# Mutating a minibinder against a glyoxalase-like protein

The target is a glyoxalase-like domain-containing protein from Pleosporaceae: MPSAISPPSPSQQTKQGLLLVQPRLRDVTPSNASTFFRWTKLHFRDLLNVPDTGSGQVTHALRFCAPESDDQYTHNEKEGSLPKYMYTCVVSDIGHLKADGYNGVSRKLNLEKTRDLEKGEEGVGFREDGEGGAMVFDIVDAKFAVYEEMGSPAMEPSFQMLPTHLTTKSGKGPKSVMVAVHVDLPQATTTIDVDTVPKALQSSLFTLVKAAVPPALKPYSSLYRWSGEDAQPEHHPLISKDGRGEWMVLLLLVDEEGKTLIREHAVMLVQGWVNEERGKLDGGKIEFGVWEGEVLMK

The starting binder has 71 residues: SEEFYQEIKELVKDVPWAVKFLEIVVKLNMRTTDKKIIKKRLKTFRKYVNDFLTDEKTKEIDYPSELILNS

This is the structural model for those sequences.
Amino acid sequence: MPSAISPPSPSQQTKQGLLLVQPRLRDVTPSNASTFFRWTKLHFRDLLNVPDTGSGQVTHALRFCAPESDDQYTHNEKEGSLPKYMYTCVVSDIGHLKADGYNGVSRKLNLEKTRDLEKGEEGVGFREDGEGGAMVFDIVDAKFAVYEEMGSPAMEPSFQMLPTHLTTKSGKGPKSVMVAVHVDLPQATTTIDVDTVPKALQSSLFTLVKAAVPPALKPYSSLYRWSGEDAQPEHHPLISKDGRGEWMVLLLLVDEEGKTLIREHAVMLVQGWVNEERGKLDGGKIEFGVWEGEVLMK
Amino acid sequence: SEEFYQEIKELVKDVPWAVKFLEIVVKLNMRTTDKKIIKKRLKTFRKYVNDFLTDEKTKEIDYPSELILNS
Repeated sequence: MPSAISPPSPSQQTKQGLLLVQPRLRDVTPSNASTFFRWTKLHFRDLLNVPDTGSGQVTHALRFCAPESDDQYTHNEKEGSLPKYMYTCVVSDIGHLKADGYNGVSRKLNLEKTRDLEKGEEGVGFREDGEGGAMVFDIVDAKFAVYEEMGSPAMEPSFQMLPTHLTTKSGKGPKSVMVAVHVDLPQATTTIDVDTVPKALQSSLFTLVKAAVPPALKPYSSLYRWSGEDAQPEHHPLISKDGRGEWMVLLLLVDEEGKTLIREHAVMLVQGWVNEERGKLDGGKIEFGVWEGEVLMK
Repeated sequence: SEEFYQEIKELVKDVPWAVKFLEIVVKLNMRTTDKKIIKKRLKTFRKYVNDFLTDEKTKEIDYPSELILNS
């Protein structure tokens, strides 16, 4: 084949990627939020424990939250100003999301009754809601999108290089901030590789962030293209797929000391960057969101 | 206003990442007419830089070679 395949050939070889999940509490209460958070911890462990039977595995499961205000993330900017969650499951092969092991993971709300609990998973306070089963989707509405990683620029490190867990020396949990930039390009009728502009945007953002944050903050970044598919477990009700861009740049900042308040500053940096880059995209769209992460365990 | 900007510029002049960050804050403020937002951004920026500069002088940084990257 001459220069490039556009879009990527999905059956050519293993394809690294991620599942983007944007959950939303159907009813925003402290009880539902606490229940969903505990459920997510158990569920992430279950996902990480699904073995690689030939189509990859989940390598990282990341949870991020945003305050109710002020993000410019367009598909999340409608009212109903719920806690804006962003979850990602990084996979070594997106085919894993179609595997029986992955799809067999329970989505029951009472996960602590579905298996023996590991040390440190002892939980209290799940709720059994209503007849017909207590499923996580009884309290959460979610959007799902499968993204293929399009390779990183020569700049390291990528998301495939993320640690499997974070520890600190200070005794405080690490802070992390996730930036997602969704890009829709003008109609791509050019003869140039379709990923040239997205890669330039990723490199420009990475360069700016690295130059404008304290050196102690460690950035990771990867470029993704929507695969054209949304992964749904067979037991999951079909949820709307609106609000995703064709291209997504992810950038994660990690503050190992947990001393710095960086979300609002990341918002300012990225907004400034978007203001400059939006003017260069004749007919395109750039939207972004910024979330804070909690300590994640494997 | 202008005197406040000059205070902040002097505070960060020898800290390249903070100079770059300030440039972005200034550009954001040029697009904003709400004086409360402008002032909040500058105060937030100043606090952030002050907290970092104070902490950096006494801080021991031990970076990710200690993270475990395996499954």

The site includes a target helix carrying H265, M268, L269 and G272, beside a nonpolar stretch from L208 to P215. The starting binder meets it with W17, K20, F21, I24 and L28 on helix 2, and R41, T44, Y48, F52 and D55 on helix 3. All structures and outcomes here are a prediction model's reading of the interface, not laboratory measurements. Each mutant is built on the running best and compared with it.

1. What do I24V on helix 2 and R41N on helix 3 do together? They are predicted to strengthen binding, and both carry forward. The smaller valine keeps the target's L269 but gives up L208, while asparagine rests against the target's M268 as arginine did, without the charge. The binder shifts, and its Y48 leaves the target's I262. Shorter side chains may let it settle better, though neither mutation can be credited alone.

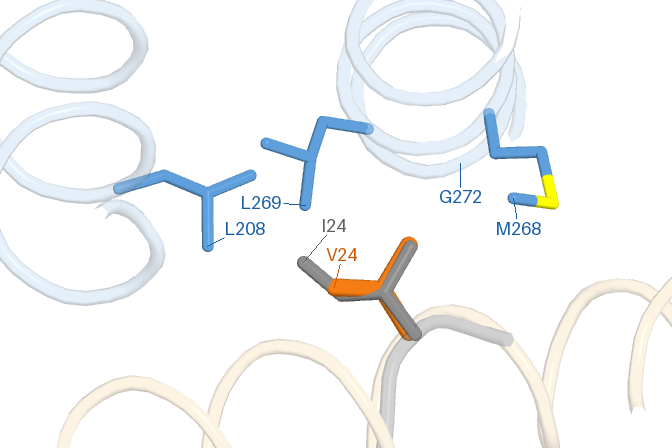
I24V near target L208, M268, L269 and G272, with the old side chain gray, the new one orange and target residues blue. Here and below, any dashes link polar atoms that lie close in one sampled model; the text goes by what most predictions agree on, which may be fewer bonds.

2. How does the binder fare with L28F on helix 2 and E66V on helix 4? Predicted affinity decreases sharply. Leucine lies against the target's M268, Q271 and G272, whereas phenylalanine only grazes G272 and N275. V66 finds the target's F64, but the binder moves and its T44 loses the target's M268. The ring may be too bulky here, although E66V could share the blame.

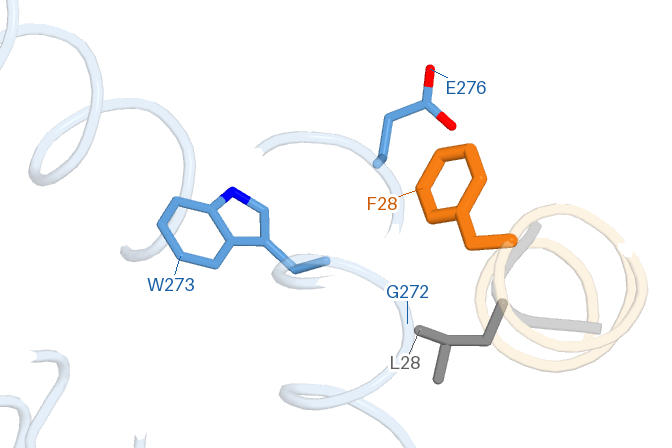
L28F near target G272, W273 and E276, with the old binder overlaid on the new pose.

3. What about L28E alone? This is a large predicted loss. Glutamate keeps the target's G272 and hydrogen-bonds to N275, and in the shifted pose the binder's K27 forms a salt bridge with the target's E276. Those polar gains apparently cannot replace leucine's packing against the target's M268 and Q271.

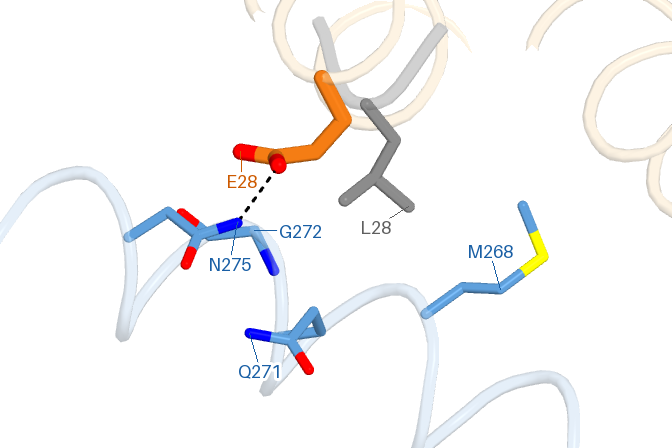
L28E beside target M268, Q271, G272 and N275.

4. Does T58L, in a binder loop, make a difference? It gives a better predicted binder and joins the running best. Neither threonine nor leucine touches the target consistently. The pose changes and the binder's Y48 regains the target's I262, but the contacts offer no direct explanation for the gain.

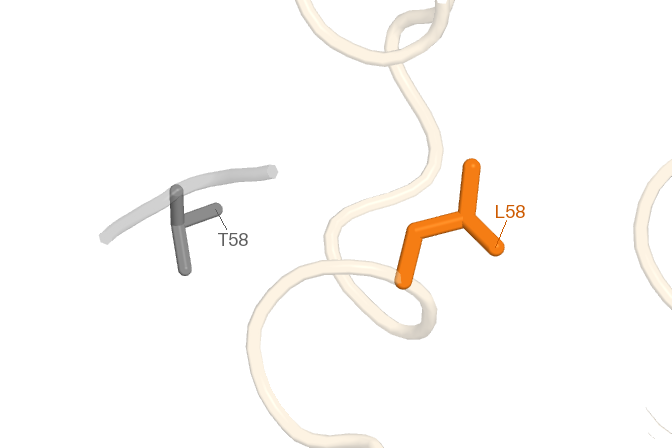
T58L, with the old binder overlaid on the new pose and no target residue near enough to draw.

5. What happens with T44S and Y48R, both on helix 3? The mutant is expected to be a much weaker binder. Serine lacks threonine's methyl group and only brushes the target's E264 and M268, where threonine sat against M268. Arginine retains tyrosine's contacts with the target's I262 and H265 but loses E264. Looser packing or the new charge could be responsible.

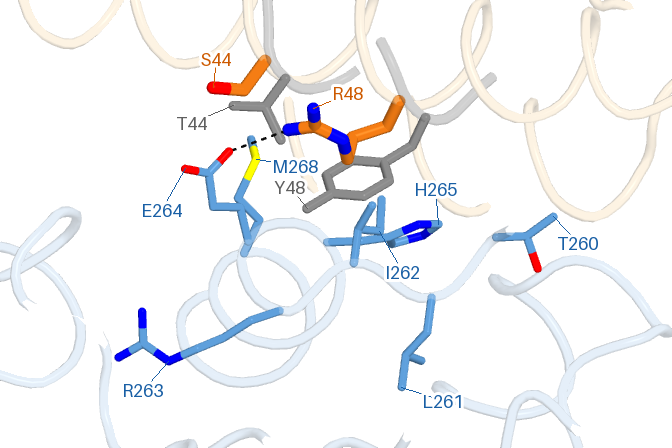
Y48R and T44S near target I262, E264, H265 and M268.

6. What does F21D do in the middle of helix 2? It is predicted to weaken binding greatly. Phenylalanine sits against the target's H265, M268 and L269, and with aspartate the binder can no longer be placed reliably. A likely reason is the cost of burying a charge against this mostly nonpolar patch.

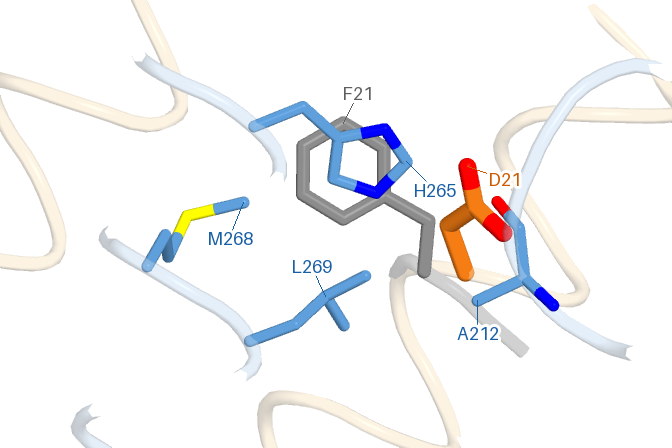
F21D with target A212, H265, M268 and L269.

7. And F21A at the same position? Predicted affinity decreases, though less than with aspartate. Alanine's methyl group just reaches the target's A212, H265 and L269, and misses M268. It probably leaves the ring's space unfilled while avoiding the penalty of a charge.

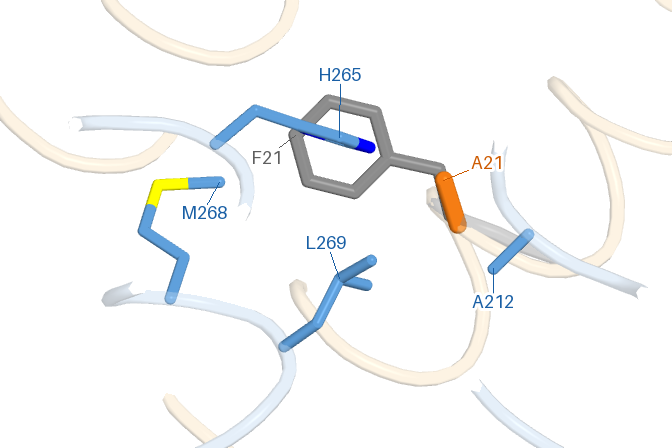
F21A with target A212, H265, M268 and L269.

8. How do F21V and V24E behave as a pair? They bring a large predicted loss, and the binder's placement becomes uncertain. In the running best, both positions touch the target's L269. Shrinking one side chain and charging the other plausibly breaks up that shared hydrophobic contact, but their effects cannot be separated.

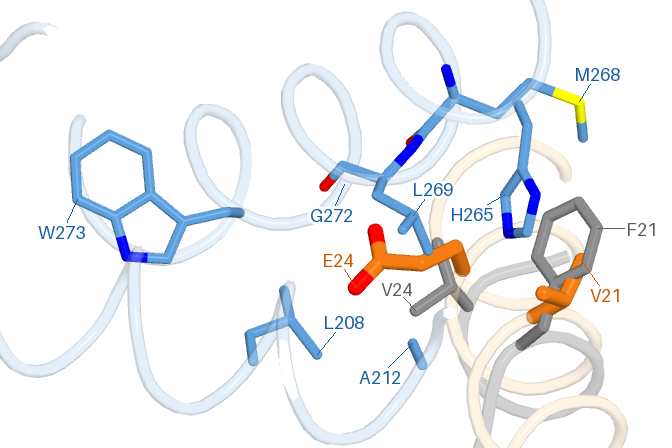
F21V and V24E overlaid on the earlier pose, near target L208, H265, M268 and L269.

9. What comes of F52N on helix 3? Predicted affinity is essentially unchanged, and the running best keeps F52. Asparagine leans on the target's P214 as phenylalanine does, although the binder's V25 loses the target's M268. This contact does not seem to need an aromatic ring.

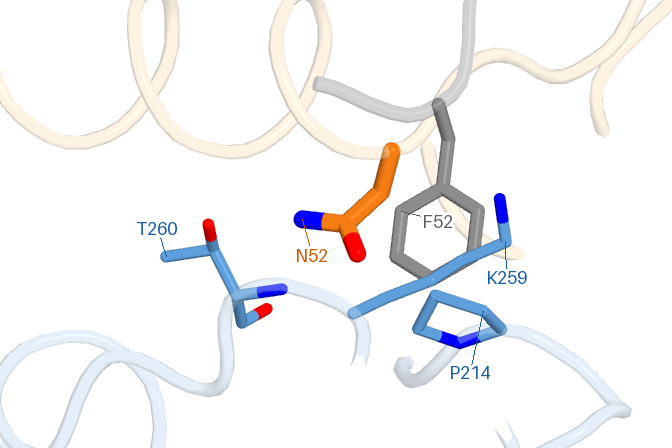
F52N near target P214, K259 and T260.

10. Where do V24L and K40E take the design? To a far poorer predicted binder. Leucine keeps the target's L269 and adds G272. On helix 3, however, glutamate removes lysine's salt bridge with the target's D71, and the binder's Y48 also loses the target's I262. Reversing the charge opposite an aspartate is a natural suspect, though the larger leucine may contribute.

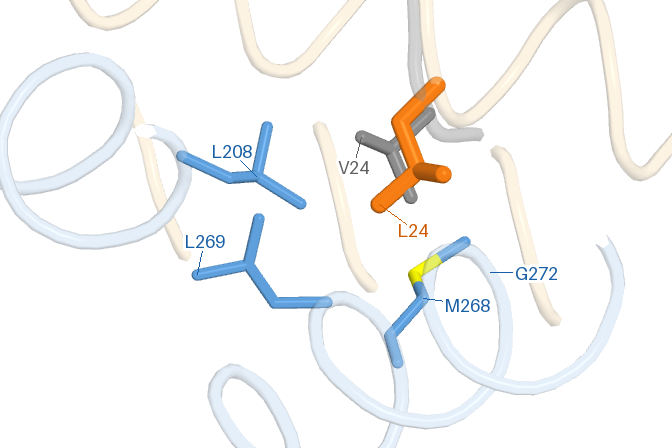
V24L beside target L208, M268, L269 and G272.

11. What is the effect of N41G and T44K on helix 3? Predicted affinity falls steeply. Both original residues rest on the target's M268. Glycine hardly reaches it, and lysine instead forms a salt bridge with the target's E264. The binder shifts and gains contacts with the target's L208, P215 and H265, which seemingly fail to compensate for the looser hold on M268. Glycine may also destabilize the helix.

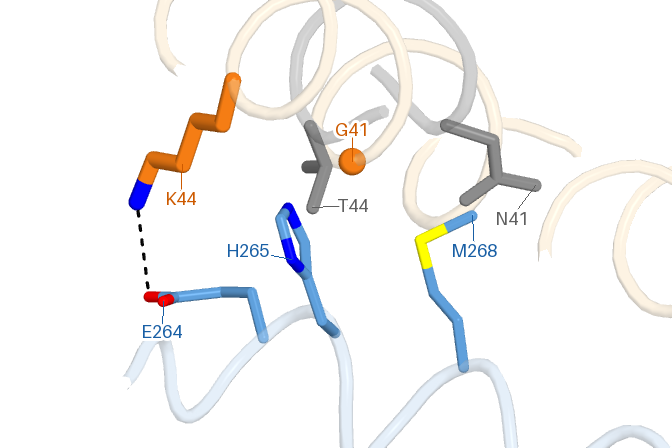
T44K and N41G near target E264, H265 and M268.

12. What if L28F is paired with K40R? The pair is predicted to weaken binding substantially. Phenylalanine touches the target's G272 and E276 but gives up M268 and Q271, and the binder's R31 loses the target's N275. Arginine keeps the positive charge yet loses the bridge to the target's D71, merely skimming Y73. Either mutation could account for the drop.

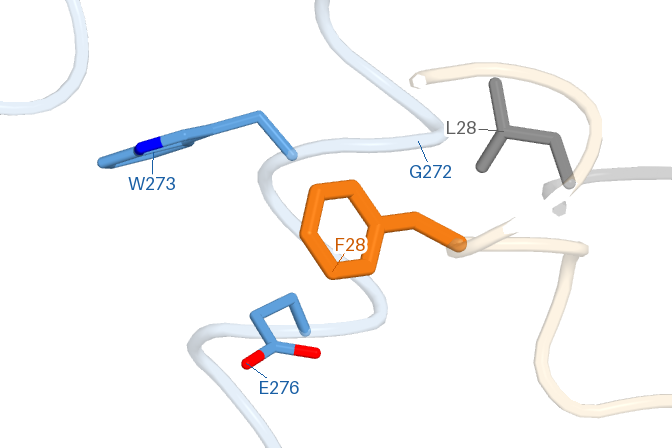
L28F near target G272, W273 and E276, with the earlier binder superposed on the new pose.

13. How about Q6E on helix 1 with Y48S on helix 3? This is a predicted gain, and both enter the running best. Position 6 has no lasting target contact before or after. Tyrosine spreads over the target's I262, E264 and H265, while serine engages only H265, adding a hydrogen bond. A small hydroxyl side chain may suit that histidine, although Q6E could also matter.

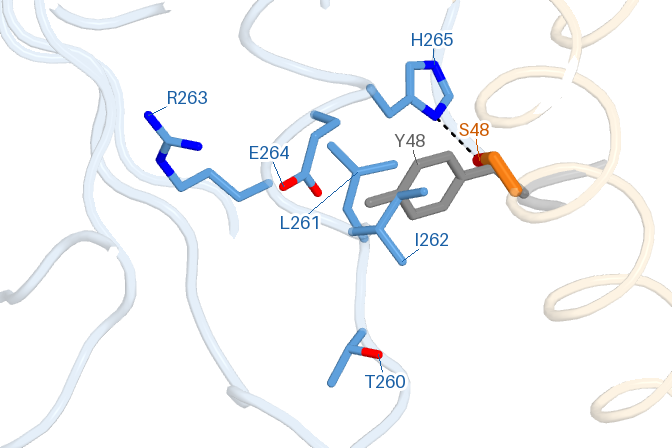
Y48S near target I262, E264 and H265.

14. What follows from W17F and F21M on helix 2? The mutant is expected to be a weaker binder. The smaller ring at 17 keeps the target's A212, V213 and P214 but loses H265. Methionine at 21 holds the target's M268 while losing H265 and L269, and the binder's K47 leaves the target's I262. The original aromatic pair probably covers this surface more fully.

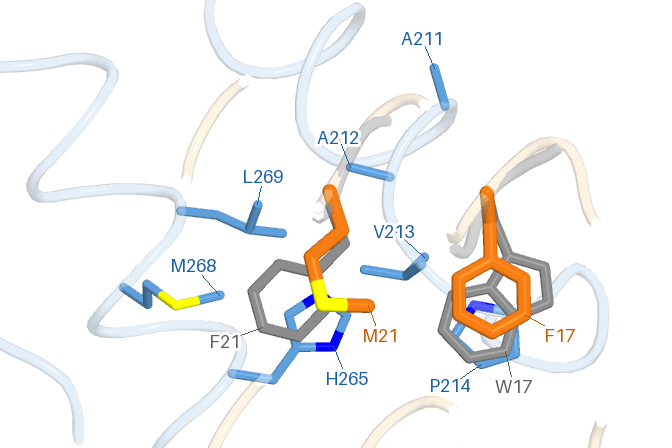
W17F and F21M near target A212, V213, P214, H265, M268 and L269.

15. How does F21N compare with the running best? It is a much poorer predicted binder. Asparagine hydrogen-bonds to the target's H265 and the backbone of A212, but the packing against M268 and L269 disappears, and the binder's W17 loses the target's H265. Hydrogen bonds appear to be a poor trade for nonpolar bulk here.

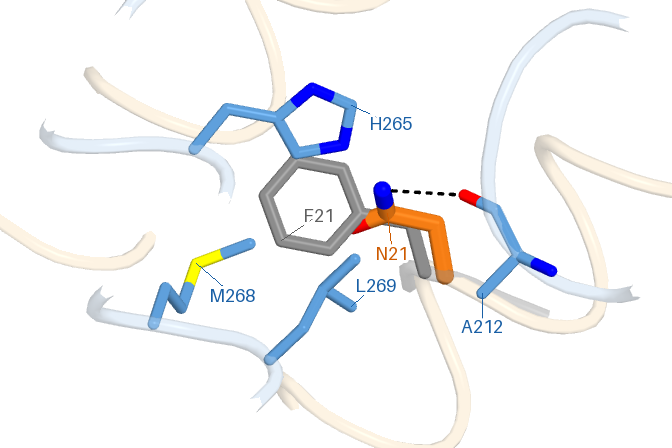
F21N with target A212, H265, M268 and L269.

The overall best is mutant 13, which carries Q6E, I24V, R41N, Y48S and T58L. It is a far better predicted binder than the start, with a confidently modelled interface.

Its sequence is: SEEFYEEIKELVKDVPWAVKFLEVVVKLNMRTTDKKIIKKNLKTFRKSVNDFLTDEKLKEIDYPSELILNS

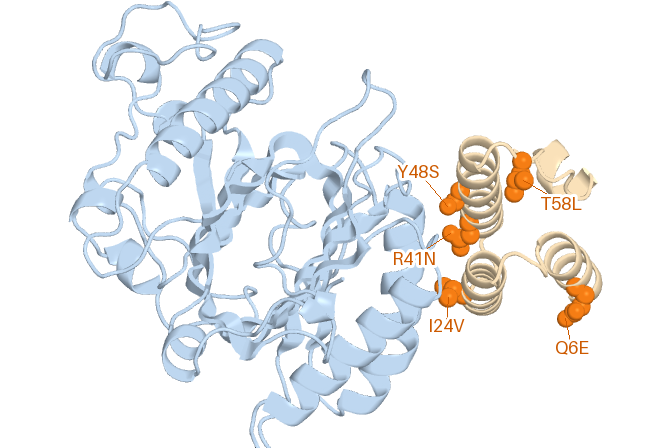
The final complex, with the target pale blue, the binder pale orange and side chains that differ from the start as orange spheres.

For this target, the predictions favor a hydrophobic face on binder helix 2. W17 covers the target's A212 to P214, F21 meets its H265, M268 and L269, and L28 lies against its M268 and Q271. The clearest evidence is for phenylalanine at 21, where small, polar and charged replacements each lose on their own, and for leucine over glutamate at 28. Paired mutations also suggest keeping tryptophan at 17, using a compact valine at 24 and avoiding a ring at 28.

On binder helix 3, the favored design has K40 opposite the target's D71, uncharged N41 and T44 against its M268, and a small S48 hydrogen-bonded to its H265, though these preferences all rest on paired mutations. Binder position 52 accepts either phenylalanine or asparagine. Above all, the predictions argue against giving up packing on the target's M268 and L269 in exchange for a new hydrogen bond or salt bridge.